Designing a minibinder for an antitoxin SocA-like protein

The target is the antitoxin SocA-like Panacea domain-containing protein.

Target sequence: MTDPAFRPVESLQATAYIVKRCDEKGIALNVTKLQKLMFCCYGTVLGKFGLRLIDEYPVAWQYGPVFSEALRSVQFFRVPAFLDKGTPDADALPEGVRKLIDETLDVFGKFTARQLSDWTRLKGSPWDLASDGGASLFGRLSDRKVGDYFKVNVLR

Starting binder sequence: MAKKFTVEDLLEILDSMDNVSEFKKNALKSMIPVLKEQFKDEDSLASFLIEIMLDFSGDGNKFLSDAFAFVSFKDDQ

The predicted pose of the binder on its target:
Amino acid sequence: MTDPAFRPVESLQATAYIVKRCDEKGIALNVTKLQKLMFCCYGTVLGKFGLRLIDEYPVAWQYGPVFSEALRSVQFFRVPAFLDKGTPDADALPEGVRKLIDETLDVFGKFTARQLSDWTRLKGSPWDLASDGGASLFGRLSDRKVGDYFKVNVLR
Amino acid sequence: MAKKFTVEDLLEILDSMDNVSEFKKNALKSMIPVLKEQFKDEDSLASFLIEIMLDFSGDGNKFLSDAFAFVSFKDDQ
């Protein structure tokens, strides 16, 4: 379900929401795994609803897509500190988006940080396209490519 | 289960599981190339897949029932 007025969630609030949901589901996190699960949620929501979940763009780092602002904050405060941070208001995350995030976490949360990182770097992935297979790092991933990838390879 | 399942057997079983969303099925299948690089032999990968699929089913008895039905049908072919 989409709302024309939907706006991306502030990066640290999106991080806190995902950390809290993972904790409630018993999904263990490290900084790398959190970043990849954030990317999976971002891409799934984009592919399903055409909505940007997070107000920063994923960037092509050496080991896959990264939300740079969220990464810096999580490295500073560490993952457990985010359990106490505020989560977005109910109006900011419609029920359909929340359910899709939960399903995404239930699936991709079963894999290790390394498995997820390798998955985000597969040939033909948005990371691969944005970085030319890792030869050219630190560019933004295209939202169109991210959405199409998840729509075709995960959501269909 | 005493019988070994190949990765191909498990993927066919996954496709037949009515209580697992297409999203979960497709996401797991998209991971296969990555998982093949990580695991040293097919038995280790198959064991990992069984654990994931058991969890996806949410009903261990149904998963086992579906897996045994699949093996019985395939062996009769």

Every structure and binding outcome described here is a computational prediction, not a measurement.

1. What does Q38A+F39T do to the starting binder, our initial reference? The modelled interaction gets weaker. Binder Q38, on helix 2, rests against target Q115 and hydrogen-bonds to it, while loop residue F39 grazes it. Neither shorter side chain keeps a steady contact, which probably explains the loss.

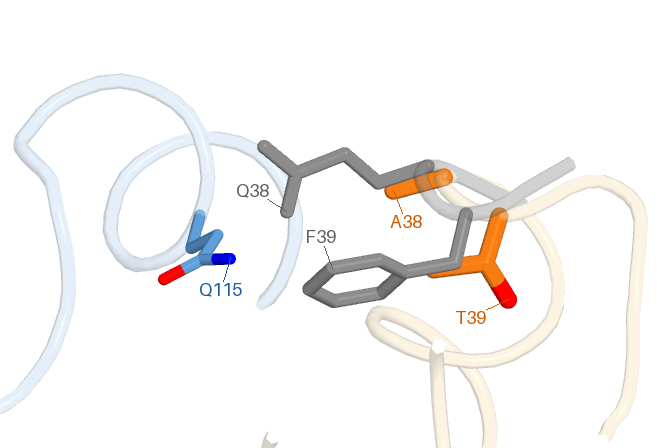
Q38A+F39T beside target Q115, with old side chains in gray, new ones in orange and target residues in blue. Only one of the repeated predictions is pictured each time, with dashes for its possible hydrogen bonds; the text counts only contacts that most of the models share.

2. How does E22D+M31F, in helix 2, fare? It is predicted to improve binding and becomes the reference. Binder M31 lies against target F111, Q115 and W119; F31 trades Q115 for F108 and L116, a hydrophobic setting that plausibly suits an aromatic ring. Binder I52 also gains target F111. Position 22 stays at the fringe, so F31 looks the likelier contributor, though it is not tested alone.

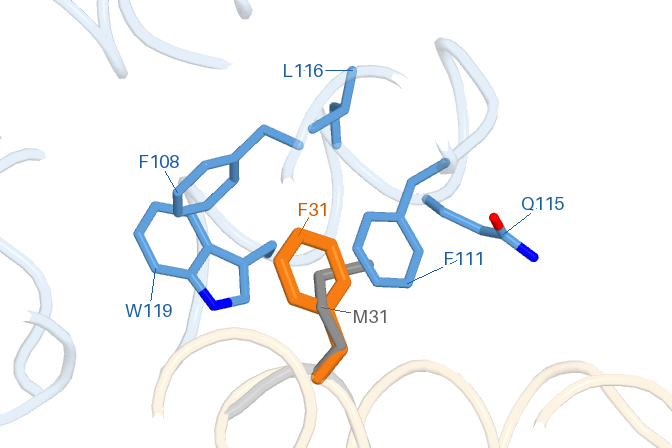
M31F among target F108, F111, Q115, L116 and W119.

3. What follows from K24Y+A27R, on the same helix? The modelled interaction gets much weaker, and the mutant cannot be placed reliably on the target. In the reference, binder K24 touches target V107, and the small A27 sits against V107 and F108. A long, charged arginine may not fit that nonpolar spot, although the tyrosine could also contribute.

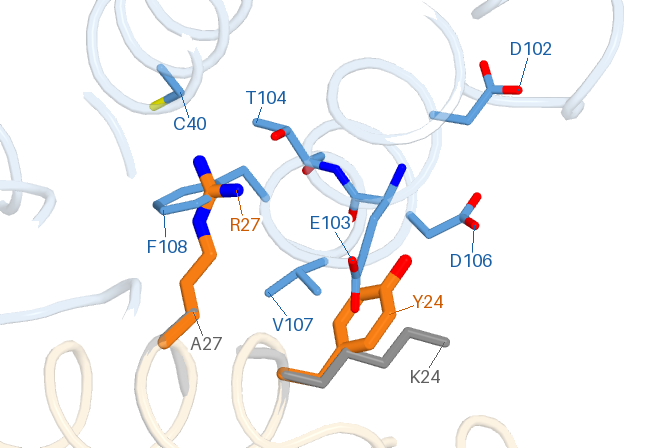
K24Y+A27R laid onto the reference pose, near target E103, D106, V107 and F108.

4. What about F31I+P33S? This pair is predicted to impair binding severely. Binder I31 keeps target F111 and W119 and picks up Q115, but loses F108 and L116. Binder position 33 only brushes target L122 before and after. Poorer packing at 31 may matter, but the serine could also affect the helix, and the contacts alone do not explain so large a drop.

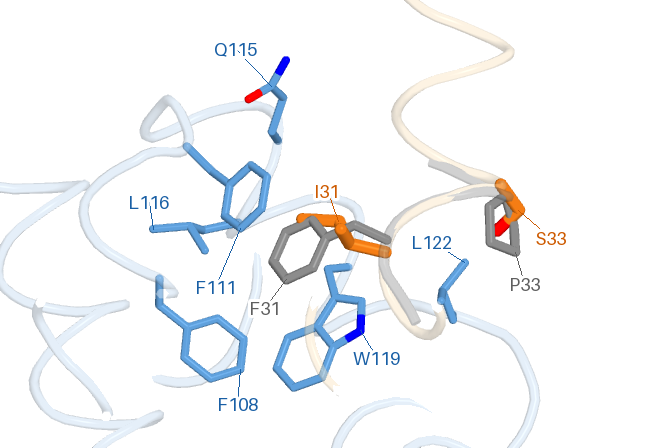
F31I+P33S with target F108, F111, L116, W119 and L122.

5. How does F23L+Q38H, at opposite ends of helix 2, compare? The modelled interaction gets stronger, and both replacements join the reference. Binder F23 spreads over target T44, E103, T104, F108, V154 and L155, whereas L23 keeps only E103 and V154. Nearby, however, binder K24 gains a salt bridge to target D106, and binder N26 a hydrogen bond to the backbone of target V154, perhaps because leucine lets the helix settle differently. Binder H38 lies against target R114 and Q115 and hydrogen-bonds to D118 in place of Q115. Either replacement could supply the gain.

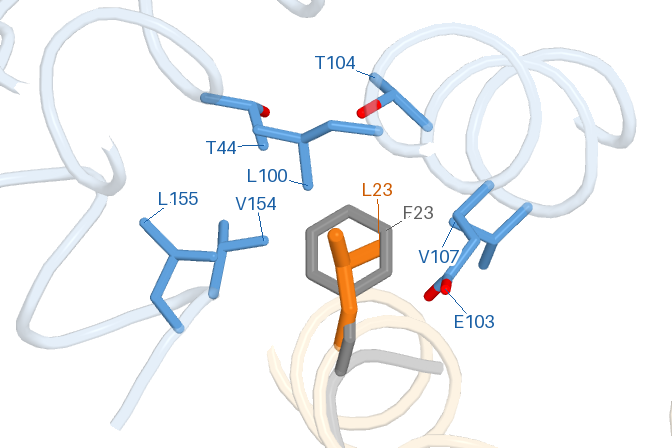
F23L near target T44, E103, T104, V154 and L155.

6. What is the effect of K24E+F56L? Binding is predicted to weaken. Binder E24 still touches target V107, but the salt bridge with target D106 gives way to neighboring negative charges, which probably repel. On helix 3, binder L56 loses the phenylalanine's contact with V107 and merely skims target D106 and K110.

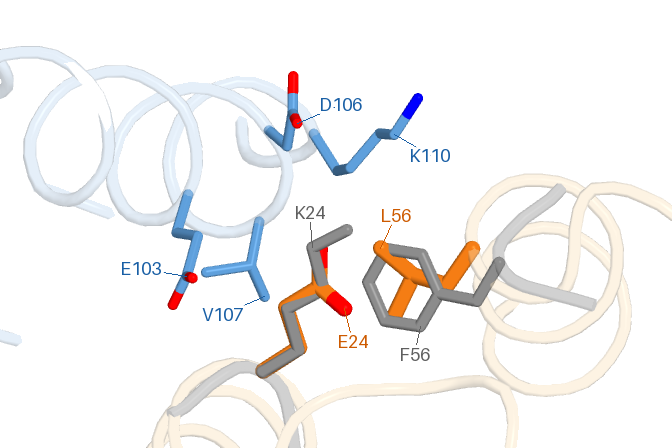
K24E+F56L with target E103, D106, V107 and K110.

7. Does V34L+F56M change anything? Yes, it is predicted to impair binding. Binder V34 nestles among target Q115, D118, W119 and L122, and leucine gives up Q115. Binder M56 has no lasting contact where F56 meets target V107, and binder L35 loses target F111. Both replacements are hydrophobic, which suggests that shape matters too.

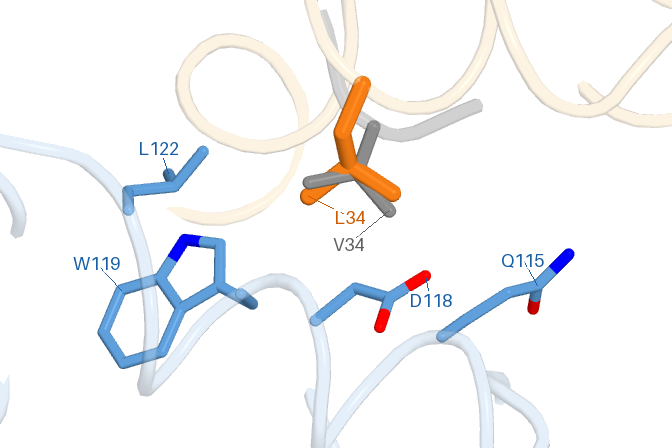
V34L among target Q115, D118, W119 and L122.

8. What happens when L28A+F48V shortens side chains on helices 2 and 3? The modelled interaction weakens. Both original residues press on target F111; A28 hardly reaches it, and V48 has no steady target contact. The hydrogen bonds from binder S21 to target E103 and binder N26 to target V154 also vanish, hinting that the lost bulk loosens the wider fit.

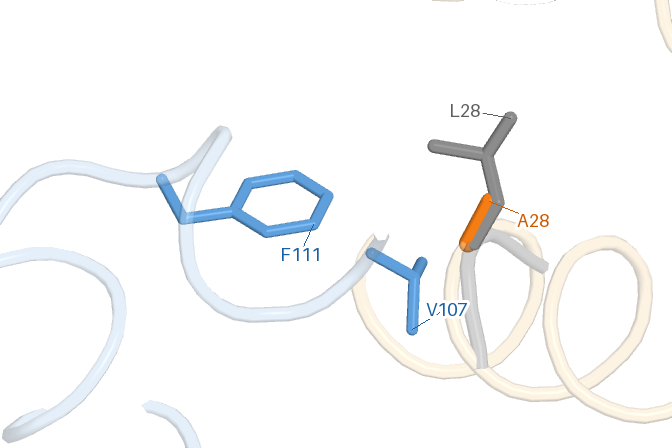
L28A beside target V107 and F111.

9. Where does F31M+D55S leave the binder? Predicted binding is about the same, so the reference stays. Binder M31 again meets target F111, Q115 and W119, without F108 or L116. On helix 3, binder S55 replaces the salt bridge to target K110 with a hydrogen bond. Both seem workable substitutes here, a caution against giving phenylalanine all the credit in mutant 2.

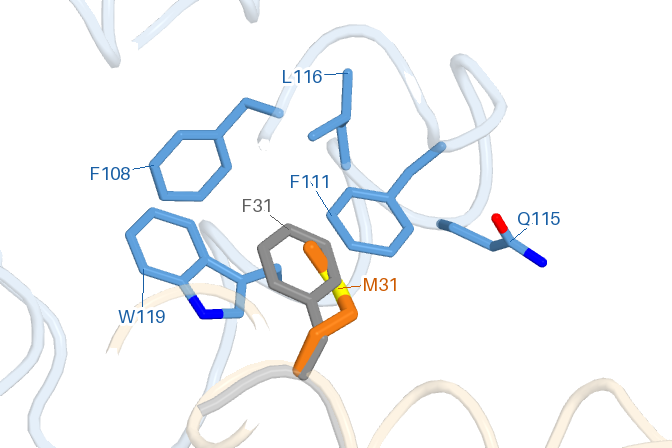
F31M with target F108, F111, Q115, L116 and W119.

10. What comes of L10A+F56L? The pair is predicted to weaken binding, and the contacts do not show why. Binder position 10, on helix 1, has no steady target contact in either form, and this time L56 keeps target V107. Alanine might disturb the binder's own packing, or leucine might cover V107 less well than a ring.

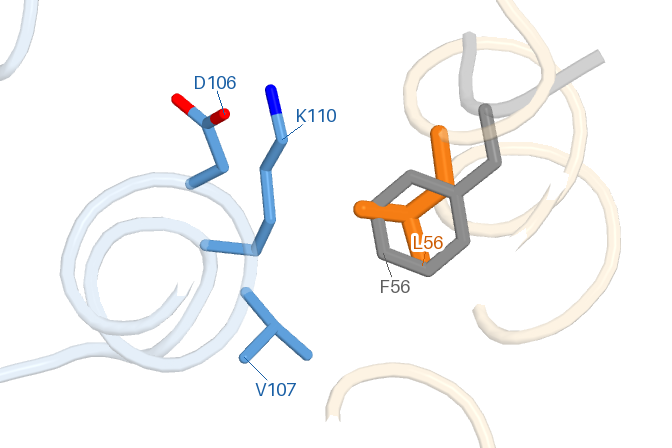
F56L near target D106, V107 and K110.

11. How does helix 2 take L23W+L35M? The modelled interaction becomes far weaker. Binder W23 adds target T104, V107 and L155 to leucine's contacts, yet binder S21 loses its hydrogen bond to target E103, and binder K24 its salt bridge to target D106. Binder M35 keeps target F111 but drops Q115. The bulky tryptophan may gain surface at the expense of its neighbors' polar bonds.

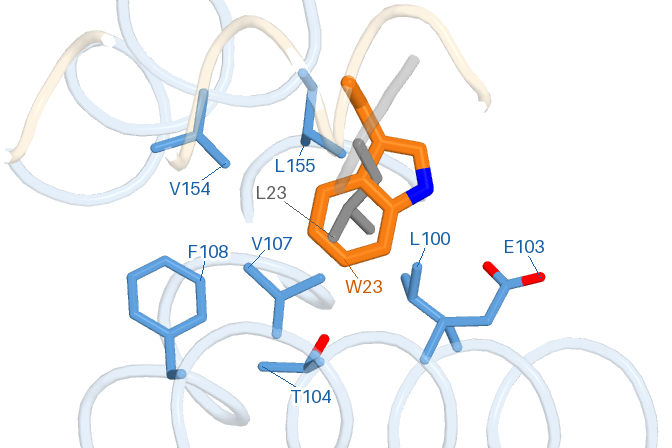
L23W among target E103, T104, V107, V154 and L155.

12. Does V34I+F39M make a difference? Predicted binding is essentially unchanged, and neither replacement is kept. Binder I34 meets target Q115, D118, W119 and L122 as valine does, perhaps because both branch close to the backbone. Binder M39, like F39, only grazes Q115.

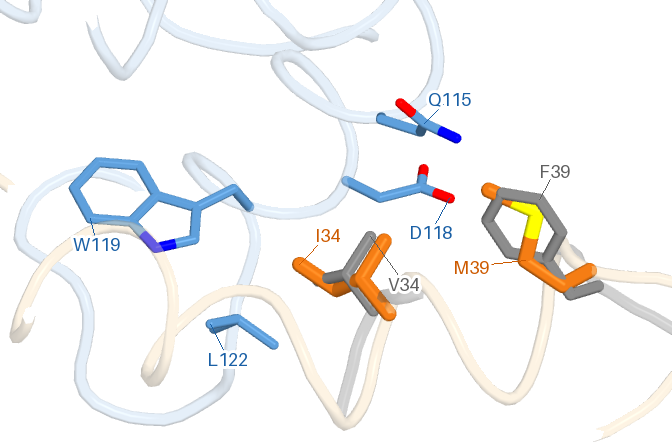
V34I+F39M with target Q115, D118, W119 and L122.

13. What does L23F+I32V do? It is predicted to impair binding. Binder F23 recovers its broad footprint, including target T44, T104, F108 and L155, but the bonds from binder K24 to target D106 and binder N26 to target V154 disappear. Binder position 32 has no steady target contact either way. This mirrors mutant 5 and supports leucine at 23, although an internal effect of I32V remains possible.

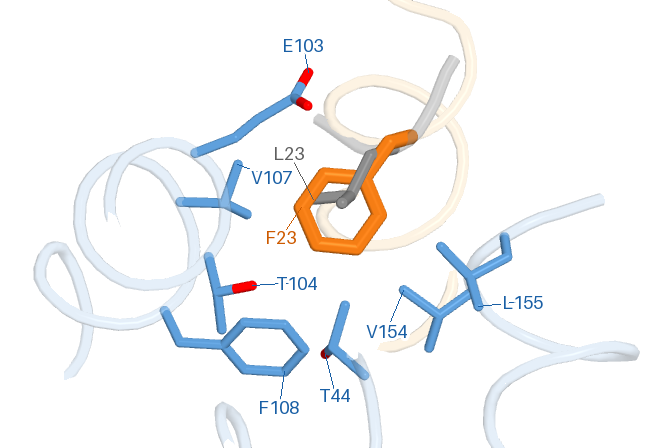
L23F near target T44, E103, T104, F108, V154 and L155.

14. And N26K+D55G? The modelled interaction gets weaker. On helix 2, binder K26 lies along target N153, V154 and R156 but lacks asparagine's hydrogen bond to the V154 backbone. Binder G55 gives up the salt bridge to target K110, and glycine also tends to destabilize helices. Any of these could account for the result.

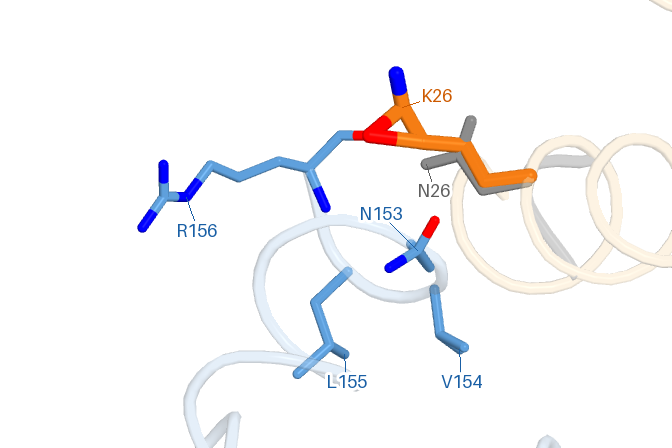
N26K beside target N153, V154, L155 and R156.

15. How does L28I+F48L turn out? The modelled interaction holds roughly level, leaving the reference in place. Both binder positions lose target F111, with I28 shifting to target V107 and L48 making no steady contact. However, binder I52 now reaches F111. Since that also happens in mutant 8, the difference may lie in the greater hydrophobic bulk retained here.

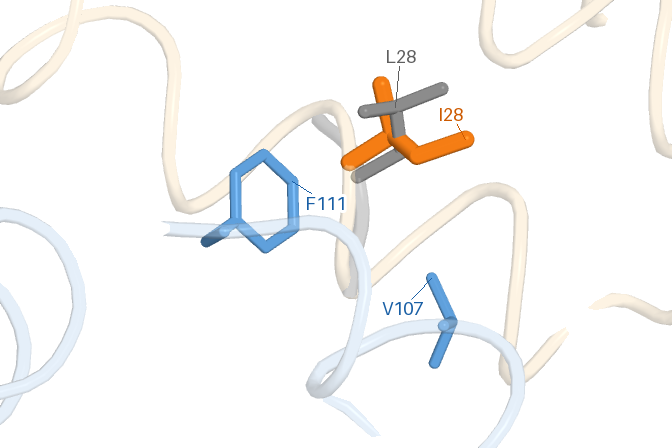
L28I with target V107 and F111.

16. What is the result of V34F+D55V? It is predicted to weaken binding sharply, and no trustworthy complex emerges. A ring may be too large where binder V34 fits against target Q115, D118, W119 and L122. Valine at binder position 55 can offer target K110 neither a charge nor a side-chain hydrogen bond. Both explanations are inferred from the reference.

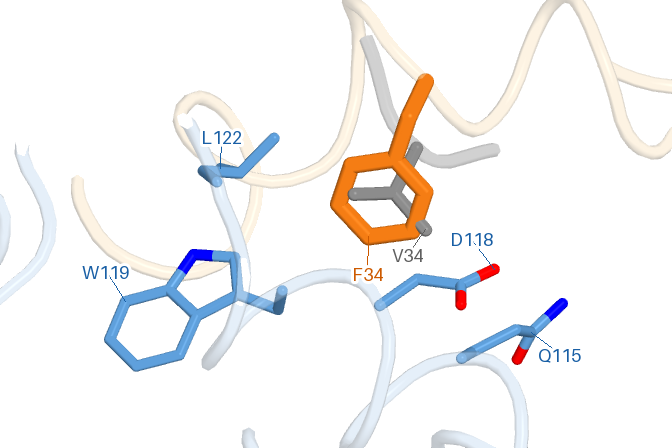
V34F among target Q115, D118, W119 and L122.

17. How does the binder respond to F31R+F39Y? The modelled interaction is much weaker, with no dependable binding arrangement. Arginine would bring a charge into the hydrophobic patch of target F108, F111, L116 and W119 that binder F31 occupies. That seems costlier than a hydroxyl at peripheral position 39, though the two are not separated.

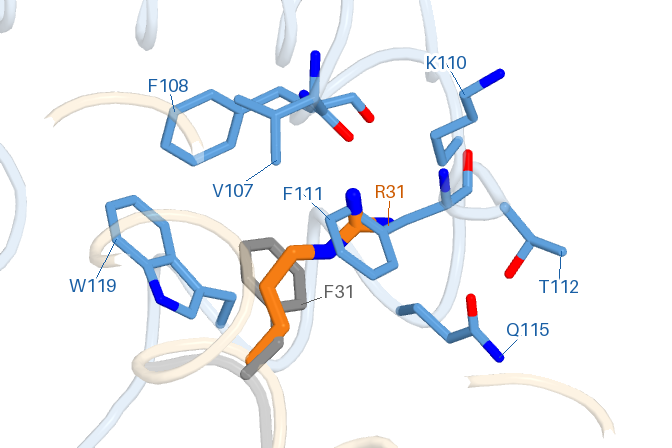
F31R laid onto the reference pose, near target F108, F111, Q115 and W119.

18. What about S21H+F31W? Predicted binding is greatly impaired, and the binder's placement becomes uncertain. Tryptophan is aromatic but may overfill the space that binder F31 occupies among target F108, F111, L116 and W119. Histidine may also forfeit the hydrogen bond from the binder's loop residue S21 to target E103.

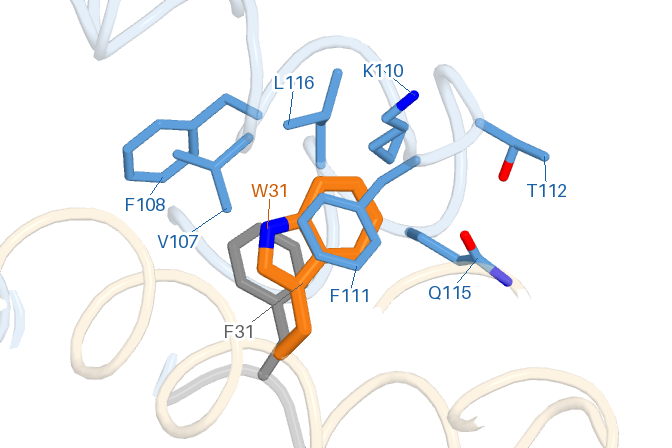
F31W laid onto the reference pose, near target F108, F111, Q115 and L116.

19. What does A27V+F31I bring? Little changes in predicted binding, and the reference stands. Binder I31 keeps target F111 and W119 but loses F108 and L116, while binder V27 holds target V107 and F108 and adds V154. Binder K24 loses its salt bridge to target D106. Isoleucine at 31 is thus tolerated here, so either V27 compensates or P33S may carry much of the penalty in mutant 4.

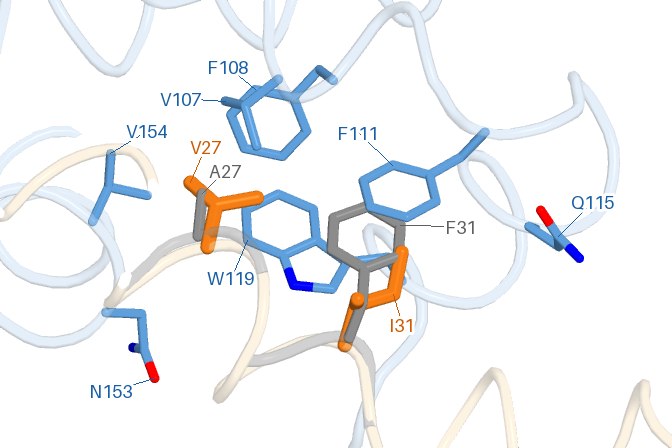
A27V+F31I with target V107, F108, F111, W119 and V154.

The best design overall is mutant 5, which carries E22D+F23L+M31F+Q38H and is predicted to bind far more strongly than the starting binder.

Final sequence: MAKKFTVEDLLEILDSMDNVSDLKKNALKSFIPVLKEHFKDEDSLASFLIEIMLDFSGDGNKFLSDAFAFVSFKDDQ

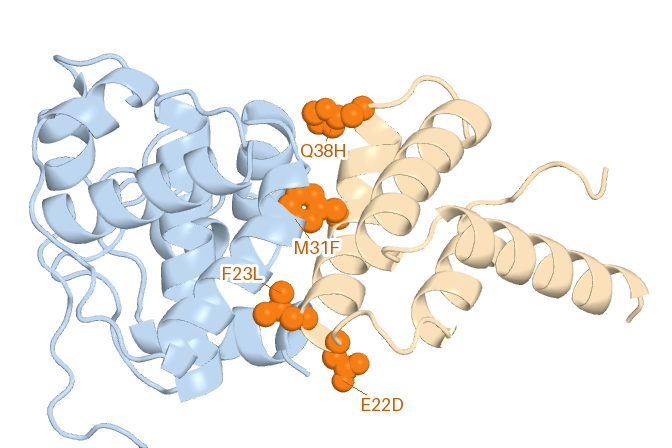
The whole final complex, with the target in pale blue, the binder in pale orange and side chains that differ from the start as orange spheres.

The predictions favor a binder whose helix 2 lays well-sized hydrophobic side chains along target V107, F108, F111, L116 and W119. Because replacements come in pairs, each positional preference is an inference. Binder position 31 suits phenylalanine, with methionine or isoleucine tolerated in some combinations. Around it, the models favor alanine or valine at 27, valine or isoleucine at 34, leucine at 23 and 35, substantial hydrophobic residues at 28 and 48, and phenylalanine at 56.

At the edges, the favored design pairs binder S21 with target E103, K24 with target D106, N26 with the target V154 backbone, H38 with target D118, and D55 with target K110, where serine also appears to serve. The predictions argue against arginine at binder positions 27 and 31, a negative charge at 24, small residues at both 28 and 48, and the loss of a polar partner for target K110. They also disfavor aromatic rings at 23 and 34 and tryptophan at 31: a larger side chain can touch more of the target and still leave the modelled interaction weaker.